# Nanobody mutations against RNA polymerase subunit omega

The target was the bacterial DNA-directed RNA polymerase subunit omega.

Target sequence: MARITVEDCLKRVENRFILVHAVAKRVRQIREGSEYLVNSPKNEDIVVALREIAAGKVKISVGNDKR

Starting nanobody, numbered sequentially along the chain: EVQLVESGGGVVQPGGSLRLSCAASGFTSDDIGEYWYRQAAGIERELIASISDDGSTYYVKSVKGRFTISRDNSENTMYLQMNSLRAEDTGLYYCAKLVAGRPGRGSSTVKFIFYWGQGTLVTVSS

Computed backbone of the complex, before any changes:
């Protein structure tokens, strides 16, 4: 059983302010009926969102990388 | 094709004001947040201001009270009003936008997509 930290999320998201916005949006999606992307029963939606990011299930990519 | 285009940069004396614009085009996804970054020579790009999709704003301490971020949804344009400019505000200013990506095949992940603008130069010198 792995513990999820903000530091684990920051390995996948370069900027902590972007992380905050991503978590907030993901929590809103969950509250609006989106299914969890990780197996995390009995956890708060914010903990689930953090686990999703750390597991790479919520990905942030750069879109202006067209060649 | 999505684009972010900054404008409004220039040369200004200390104490002066500038208004930067960031025109967005081609975006069809829901906004999550919009951002202003700046980069001084030899330094990593830093976030200075943000506005979320609900209108909430955030400023770093060095610009709070001097800079104001805003949006005009009818023009798809974000602004940065910069007042009381100082020499240390000199740098390249980039707008950026985070959107919810459209789900592709394999709905086991959620994608958020971050886009950068091209940058506009602000020089504050006496």
């Amino acid at each position: 059983m792995a513990r999820i930290t903000v530091e684990d999320c920051l390995k996948r998201v370069e900027n902590r302010f972007i992380l905050v916005h991503a978590v907030a949006k993901r929590v809103r999606q969950i509250r609006e009926g989106s299914e969890y992307l990780v197996n995390s029963p009995k956890n708060e939606d914010i903990v689930v969102a953090l686990r999703e990011i750390a597991a790479g299930k919520v990905k942030i990519s750069v879109g202006n990388d067209k060649r | 094709e999505v684009q972010l285009v900054e404008s409004g940069g220039g040369v200004v004396q200390p104490g002066g004001s500038l208004r930067l614009s960031c025109a967005a085009s081609g975006f069809t996804s829901d906004d999550i947040g919009e951002y202003w970054y700046r980069q001084a020579a030899g330094i990593e790009r830093e976030l200075i201001a943000s506005i979320s999709d609900d209108g909430s704003t955030y400023y770093v301490k060095s610009v709070k009270g001097r800079f104001t971020i805003s949006r005009d949804n009818s023009e798809n344009t974000m602004y940065l009003q910069m007042n009381s400019l100082r020499a240390e505000d000199t740098g390249l200013y980039y707008c950026a936008k985070l959107v919810a990506g459209r789900p592709g095949r394999g709905s086991s992940t959620v994608k958020f997509i971050f886009y950068w603008g091209q940058g506009t130069l602000v020089t504050v010198s006496s």

All structures and binding outcomes described here were predicted computationally, and none was measured.

## The CDR3 strand and CDR1

Round 1 introduced G33K+F112L into the starting nanobody, which served as the first template, and the variant ranked far lower. In the template, G33 of CDR1 only grazed target H21. F112 of CDR3 lay against target A22, K25, Q29, V58 and I60, between a helix and a strand, while its backbone paired with target K59 and S61. The variant could not be placed reliably on the target, and neither mutation could be blamed individually.

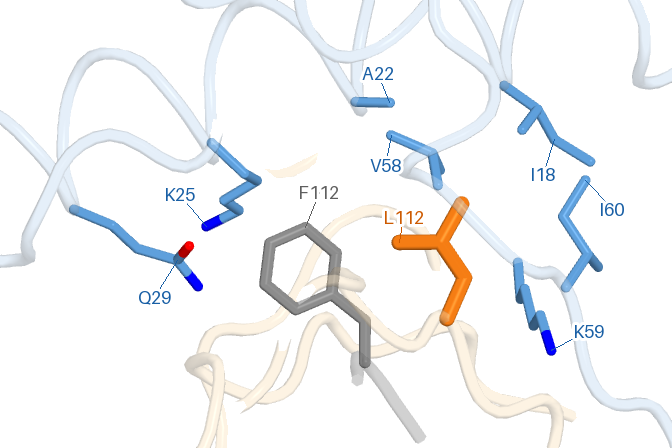
F112L is shown with target A22, K25, Q29, V58 and I60, with the old side chain in gray, the new one in orange and target residues in blue. In every panel, a dashed line is a polar contact in that particular model; some don't hold up in repeat predictions, and the text doesn't count them.

In round 2, the CDR3 mutation F114Q ranked far below the template. F114 had rested on target I18 and formed backbone hydrogen bonds with target S61 and G63. With glutamine, no dependable binding arrangement emerged. A polar amide may be poorly suited to a site beside a hydrophobic isoleucine.

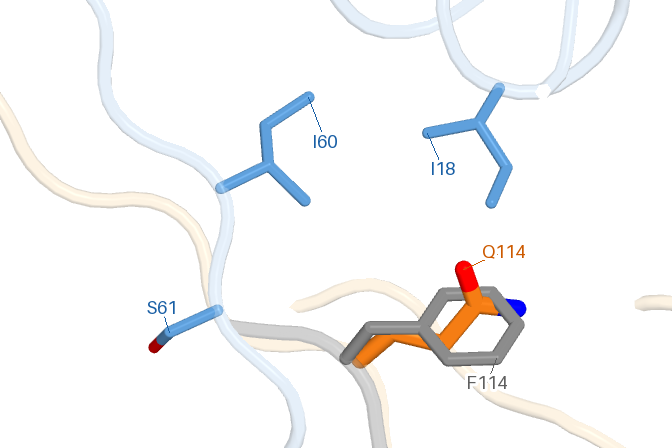
F114Q is shown beside target I18, I60 and S61.

Round 3 tried F114M, which was predicted to bind more tightly. Methionine kept the backbone bonds to target S61 and G63 but gave up the packing against target I18. Elsewhere, binder Y35 came to rest on I18, binder Y37 formed a hydrogen bond with target E14, and binder T109 reached target K59. A flexible, nonpolar side chain may have let neighboring residues settle closer to the target. This variant became the template.

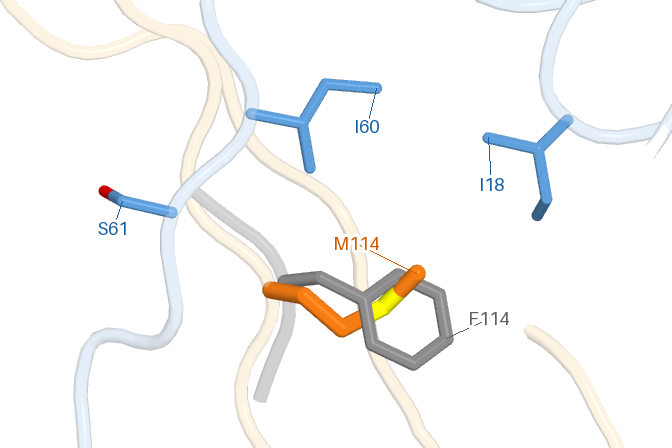
F114M is shown beside target I18, I60 and S61.

With S108P in round 4, the nanobody ranked far lower. S108 of CDR3 had made only glancing contact with target L37 and K57, yet the variant had no trustworthy placement on the target. Proline restricts the backbone and removes its amide hydrogen, so it may have distorted the loop just ahead of the segment that paired with the target strand.

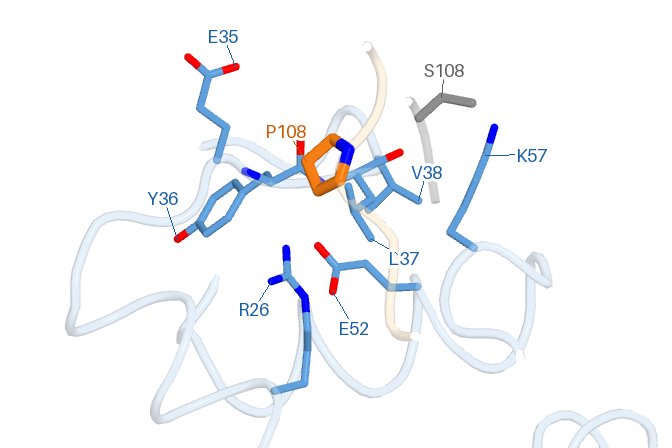
S108P is shown with the variant laid onto the template's pose, near target L37, V38 and K57.

Round 5, G33A, left the ranking essentially unchanged. The added methyl group in CDR1 leaned on target H21, which glycine had hardly reached. However, binder S52 lost its own contact with H21, and the bond from binder Y37 to target E14 disappeared. The gain and losses may have canceled out, and the template kept G33.

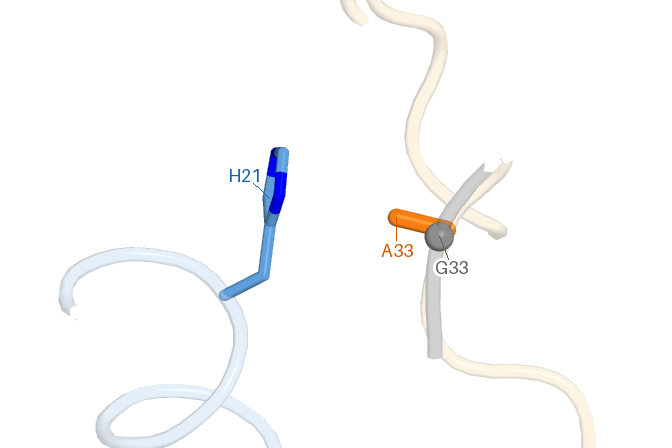
G33A is shown next to target H21.

The CDR3 pair L98I+T109D, in round 6, was predicted to bind much more weakly. I98 made fuller contact with target I18 than leucine had. D109 formed a salt bridge with target K59 in place of threonine's packing against target K57 and K59, and binder Y37 lost its bond to target E14. The new contacts looked favorable, so they did not explain the size of the drop or reveal which mutation caused it.

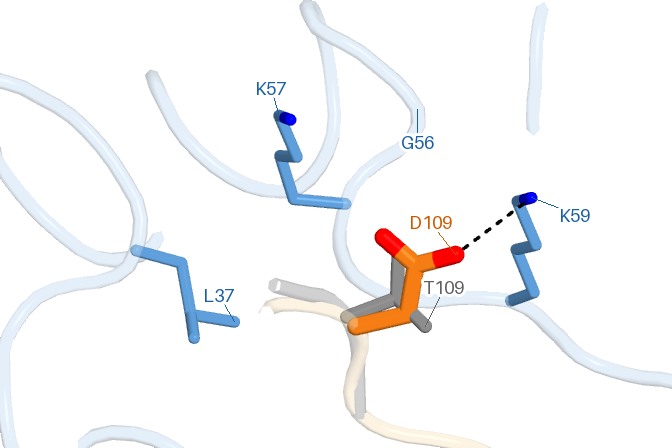
T109D is shown with target L37, G56, K57 and K59.

## The pocket between helix and strand, and its rim

Round 7 combined F112Y+I113L and ranked about level with the template. Y112 kept the backbone pairing and most of phenylalanine's packing, losing target I60 but adding hydrogen bonds to target Q29 and the backbone of target R26. L113 lay against target S61 and G63, which isoleucine had only skimmed. The pocket appeared to accept a similar aromatic ring, but the extra contacts brought no net gain, and neither mutation was kept.

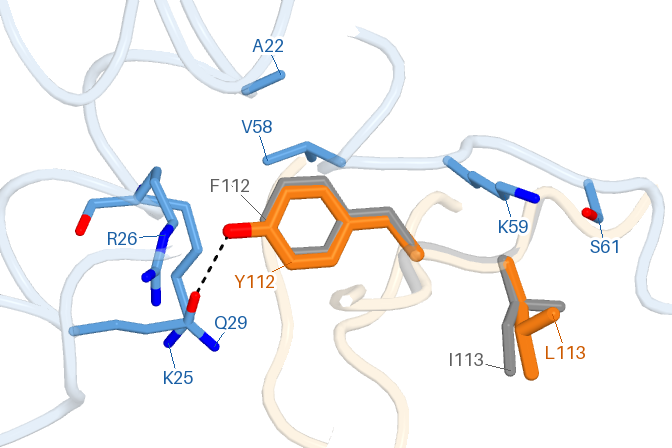
F112Y+I113L is shown with target A22, K25, R26, Q29, V58 and S61.

In round 8, D30E+F112Q ranked lower. E30 in CDR1 preserved aspartate's salt bridge to target K25 and also lay along that side chain. Q112 held the backbone pairing and still met target A22 and V58, but no longer packed against target K25, Q29 or I60. A less well filled pocket was a plausible cause, although the mutations were not tested separately.

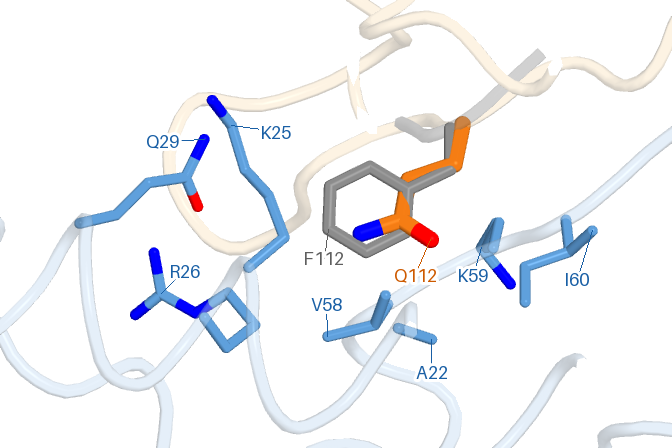
F112Q is shown among target A22, K25, Q29, V58 and I60.

I113M made no appreciable difference to the ranking in round 9. Isoleucine had brushed target S61, V62 and G63, whereas methionine settled on S61. Binder K111 also reached S61, while binder T109 lost its contact with target K59. Position 113 seemed tolerant of different nonpolar side chains, and the template retained isoleucine.

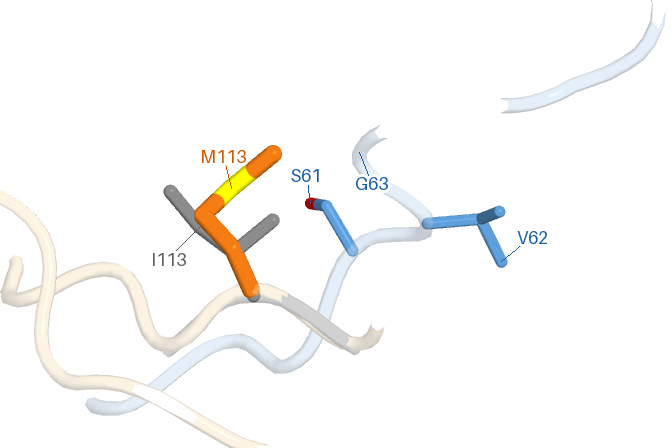
I113M is shown alongside target S61, V62 and G63.

Round 10 tested F112M, and predicted binding was weaker. Methionine maintained the backbone pairing and the contacts with target A22, K25 and V58, but lost target Q29 and I60. Binder A100 gained a contact with K25. The slimmer side chain was still hydrophobic, but probably filled the pocket less completely than the ring.

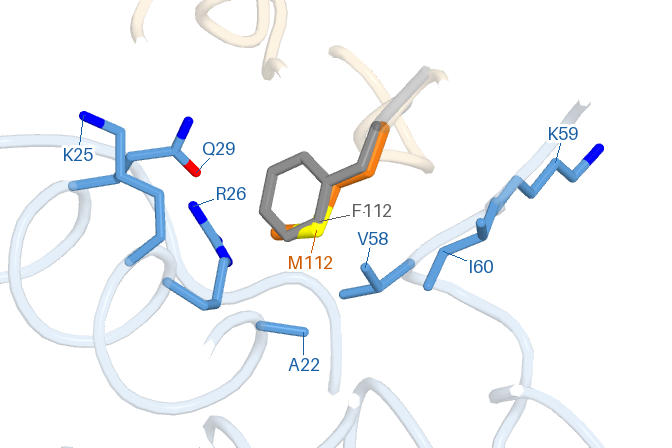
F112M is shown among target A22, K25, Q29, V58 and I60.

S108M+F112W ranked far lower in round 11. M108 made firmer contact with target L37 than serine had. W112 kept the backbone pairing and target A22, K25 and V58, and reached target R26 while losing Q29 and I60. Binder L98 and V110 also gained contacts, with target I60 and V58 respectively. Tryptophan may have been too bulky, or methionine may have disturbed the loop, but the contacts did not settle the question.

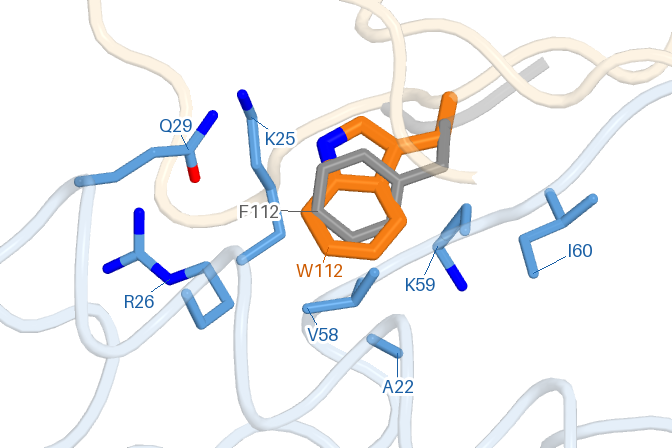
F112W is shown among target A22, K25, R26, Q29, V58 and I60.

Round 12 brought F112S, predicted to bind far more weakly. No reliable complex was obtained. Serine is small and polar, and it presumably left empty the space that phenylalanine had occupied between target A22 and V58.

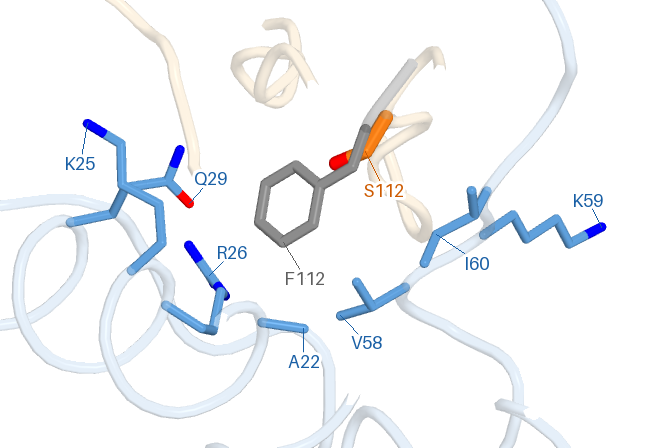
F112S is shown with target A22, K25, Q29, V58 and I60.

In round 13, T109V+K111L ranked below the template. V109 kept threonine's contact with target K59 but lost target K57. L111 rested on K59, which the original lysine had only approached. Making these CDR3 positions more hydrophobic may have offered little beside the target's charged lysines, though each mutation's share remained unknown.

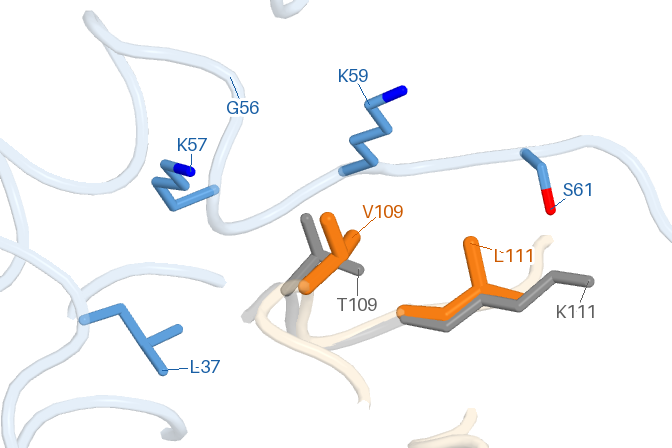
T109V+K111L is shown with target L37, K57, K59 and S61.

## CDR2 and the contacts along CDR3

Y58W, in round 14, was predicted to bind more weakly. Both tyrosine and tryptophan at this CDR2 position lay on target F17, so the larger ring found no new partner. Binder Y37 lost its bond to target E14, but the same loss had accompanied an unchanged ranking in round 5. The contacts therefore gave no clear explanation.

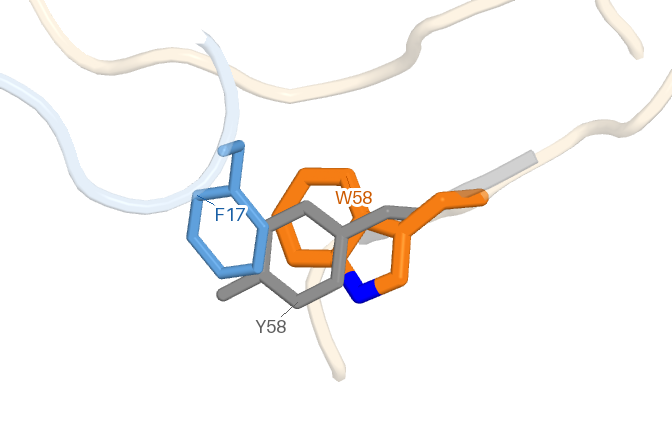
Y58W is shown against target F17.

Round 15 introduced Y115S, which ranked lower. Y115, at the end of CDR3, had covered target loop residues G63 and N64, whereas serine made no lasting contact. Binder R45 also came close to target R67, bringing positive charges together. Both the lost packing and the repulsion could have contributed.

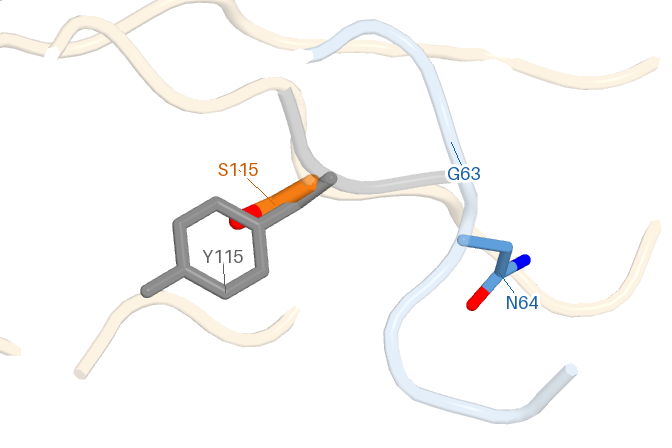
Y115S is shown near target G63 and N64.

Round 16 paired Y58E+F112M, and the variant ranked higher. E58 stayed against target F17, and M112 made the same reduced set of contacts as in round 10. In the binder framework, L47 gained contacts with target N15 and I18, and V60 reached target F17, while Y37 lost its bond to target E14.

Because F112M alone had ranked lower on the same template, the improvement pointed to Y58E, at least in the presence of M112. Replacing the ring with a slimmer, flexible side chain may have let the framework approach the target, a reading consistent with the poorer result for tryptophan. Y58E was never tested with F112. Both mutations joined F114M in the new template.

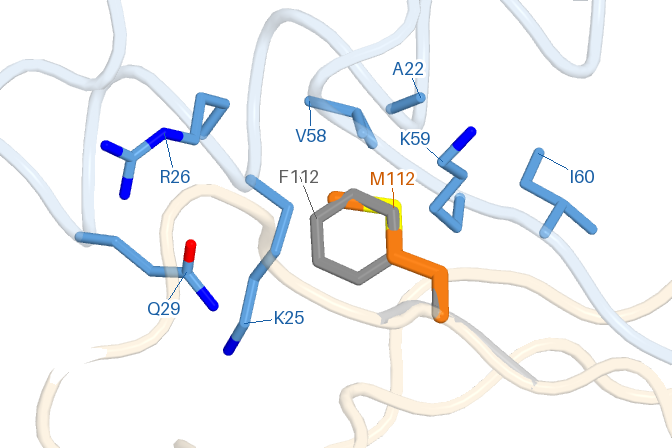
F112M is shown with target A22, K25, R26, Q29, V58 and I60.

D54V ranked on a par with that template in round 17. Neither aspartate nor valine at this CDR2 position made a persistent contact with the target, which probably explained why removing the charge mattered so little. D54 was retained.

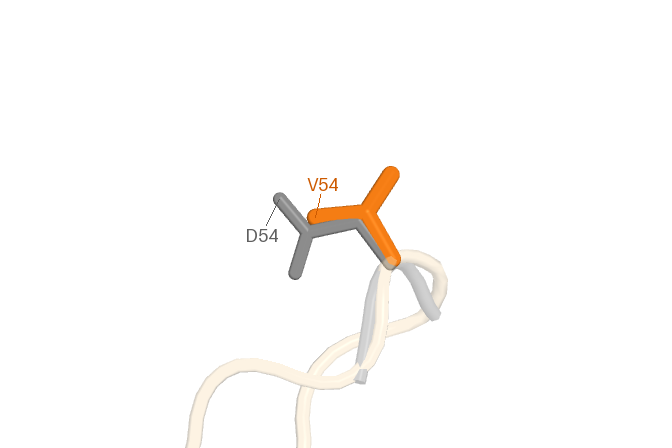
D54V is shown with no target residue close enough to be drawn.

In round 18, M114Y+Y115M was predicted to bind much more weakly. Y114 kept the backbone bonds to target S61 and G63 and restored aromatic packing on target I18. M115 still met target G63 but lost N64, and binder L47 lost target N15 and I18. A ring at 114 may have hindered the framework's approach, and the ring at 115 may have been missed, but the two effects could not be separated.

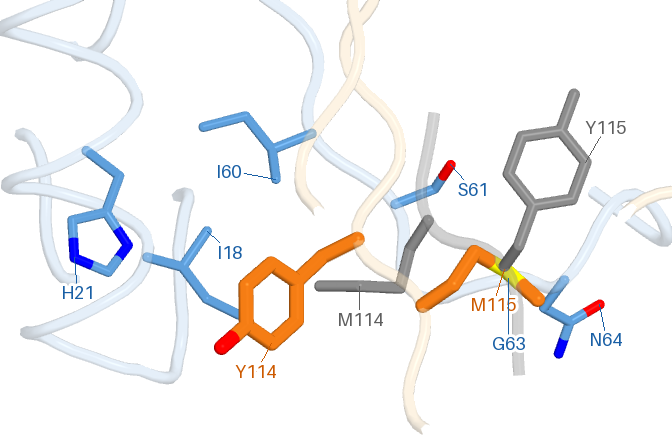
M114Y+Y115M is shown with target I18, S61, G63 and N64.

Round 19 tested M112V, which ranked far lower. Methionine had reached target A22, K25 and V58, whereas the valine variant could not be positioned with confidence. Valine is hydrophobic but short and branched, suggesting that the pocket also required reach.

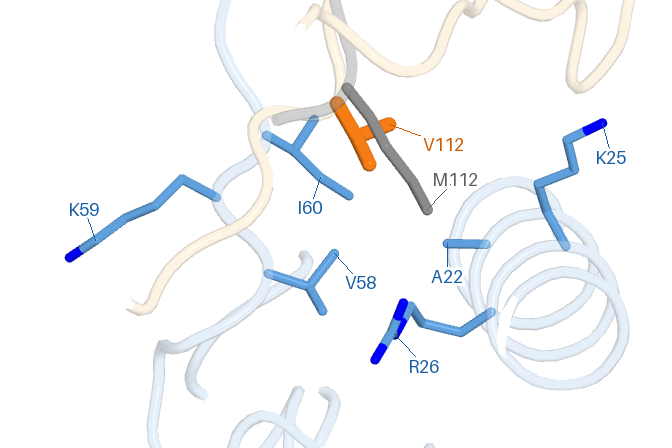
M112V is shown with target A22, K25, V58 and I60.

## The interface as a whole

The best design was the template from round 16, carrying Y58E+F112M+F114M. It ranked far higher than the starting nanobody, and its interface was predicted with moderate confidence.

Final nanobody: EVQLVESGGGVVQPGGSLRLSCAASGFTSDDIGEYWYRQAAGIERELIASISDDGSTEYVKSVKGRFTISRDNSENTMYLQMNSLRAEDTGLYYCAKLVAGRPGRGSSTVKMIMYWGQGTLVTVSS

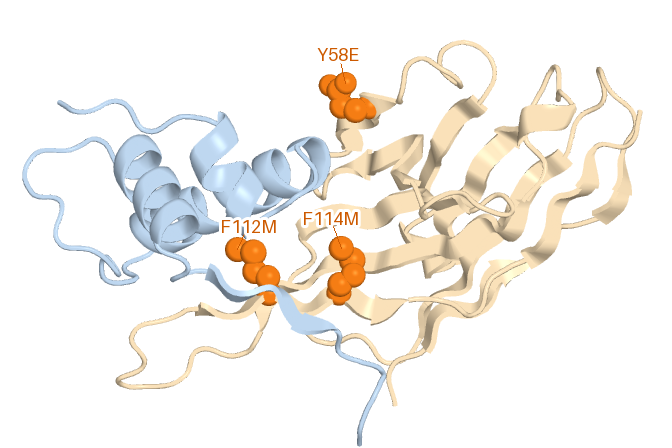
The whole final complex is shown with the target in pale blue, the binder in pale orange and the side chains that differ from the start as orange spheres.

The predictions favored a CDR3 running along the target strand, with binder positions 110, 112 and 114 forming backbone hydrogen bonds to target K57, K59, S61 and G63. Position 112 called for a long, largely nonpolar side chain: phenylalanine outranked methionine in a direct comparison, and tyrosine was tolerated alongside I113L. Methionine did best at 114, and tyrosine at 115.

Along the target helix, the favored design placed binder I32 and Y35 on target H21, and binder D30 and D53 in salt bridges with target K25 and R28 respectively. Binder L47, E58 and V60 gathered around target F17, with glutamate preferred to tyrosine at 58 when M112 was present.

The predictions argued against serine or valine at binder position 112, glutamine at 114, serine at 115, proline at 108 and tryptophan at 58. Added contacts at binder positions 33 and 113 brought no predicted advantage.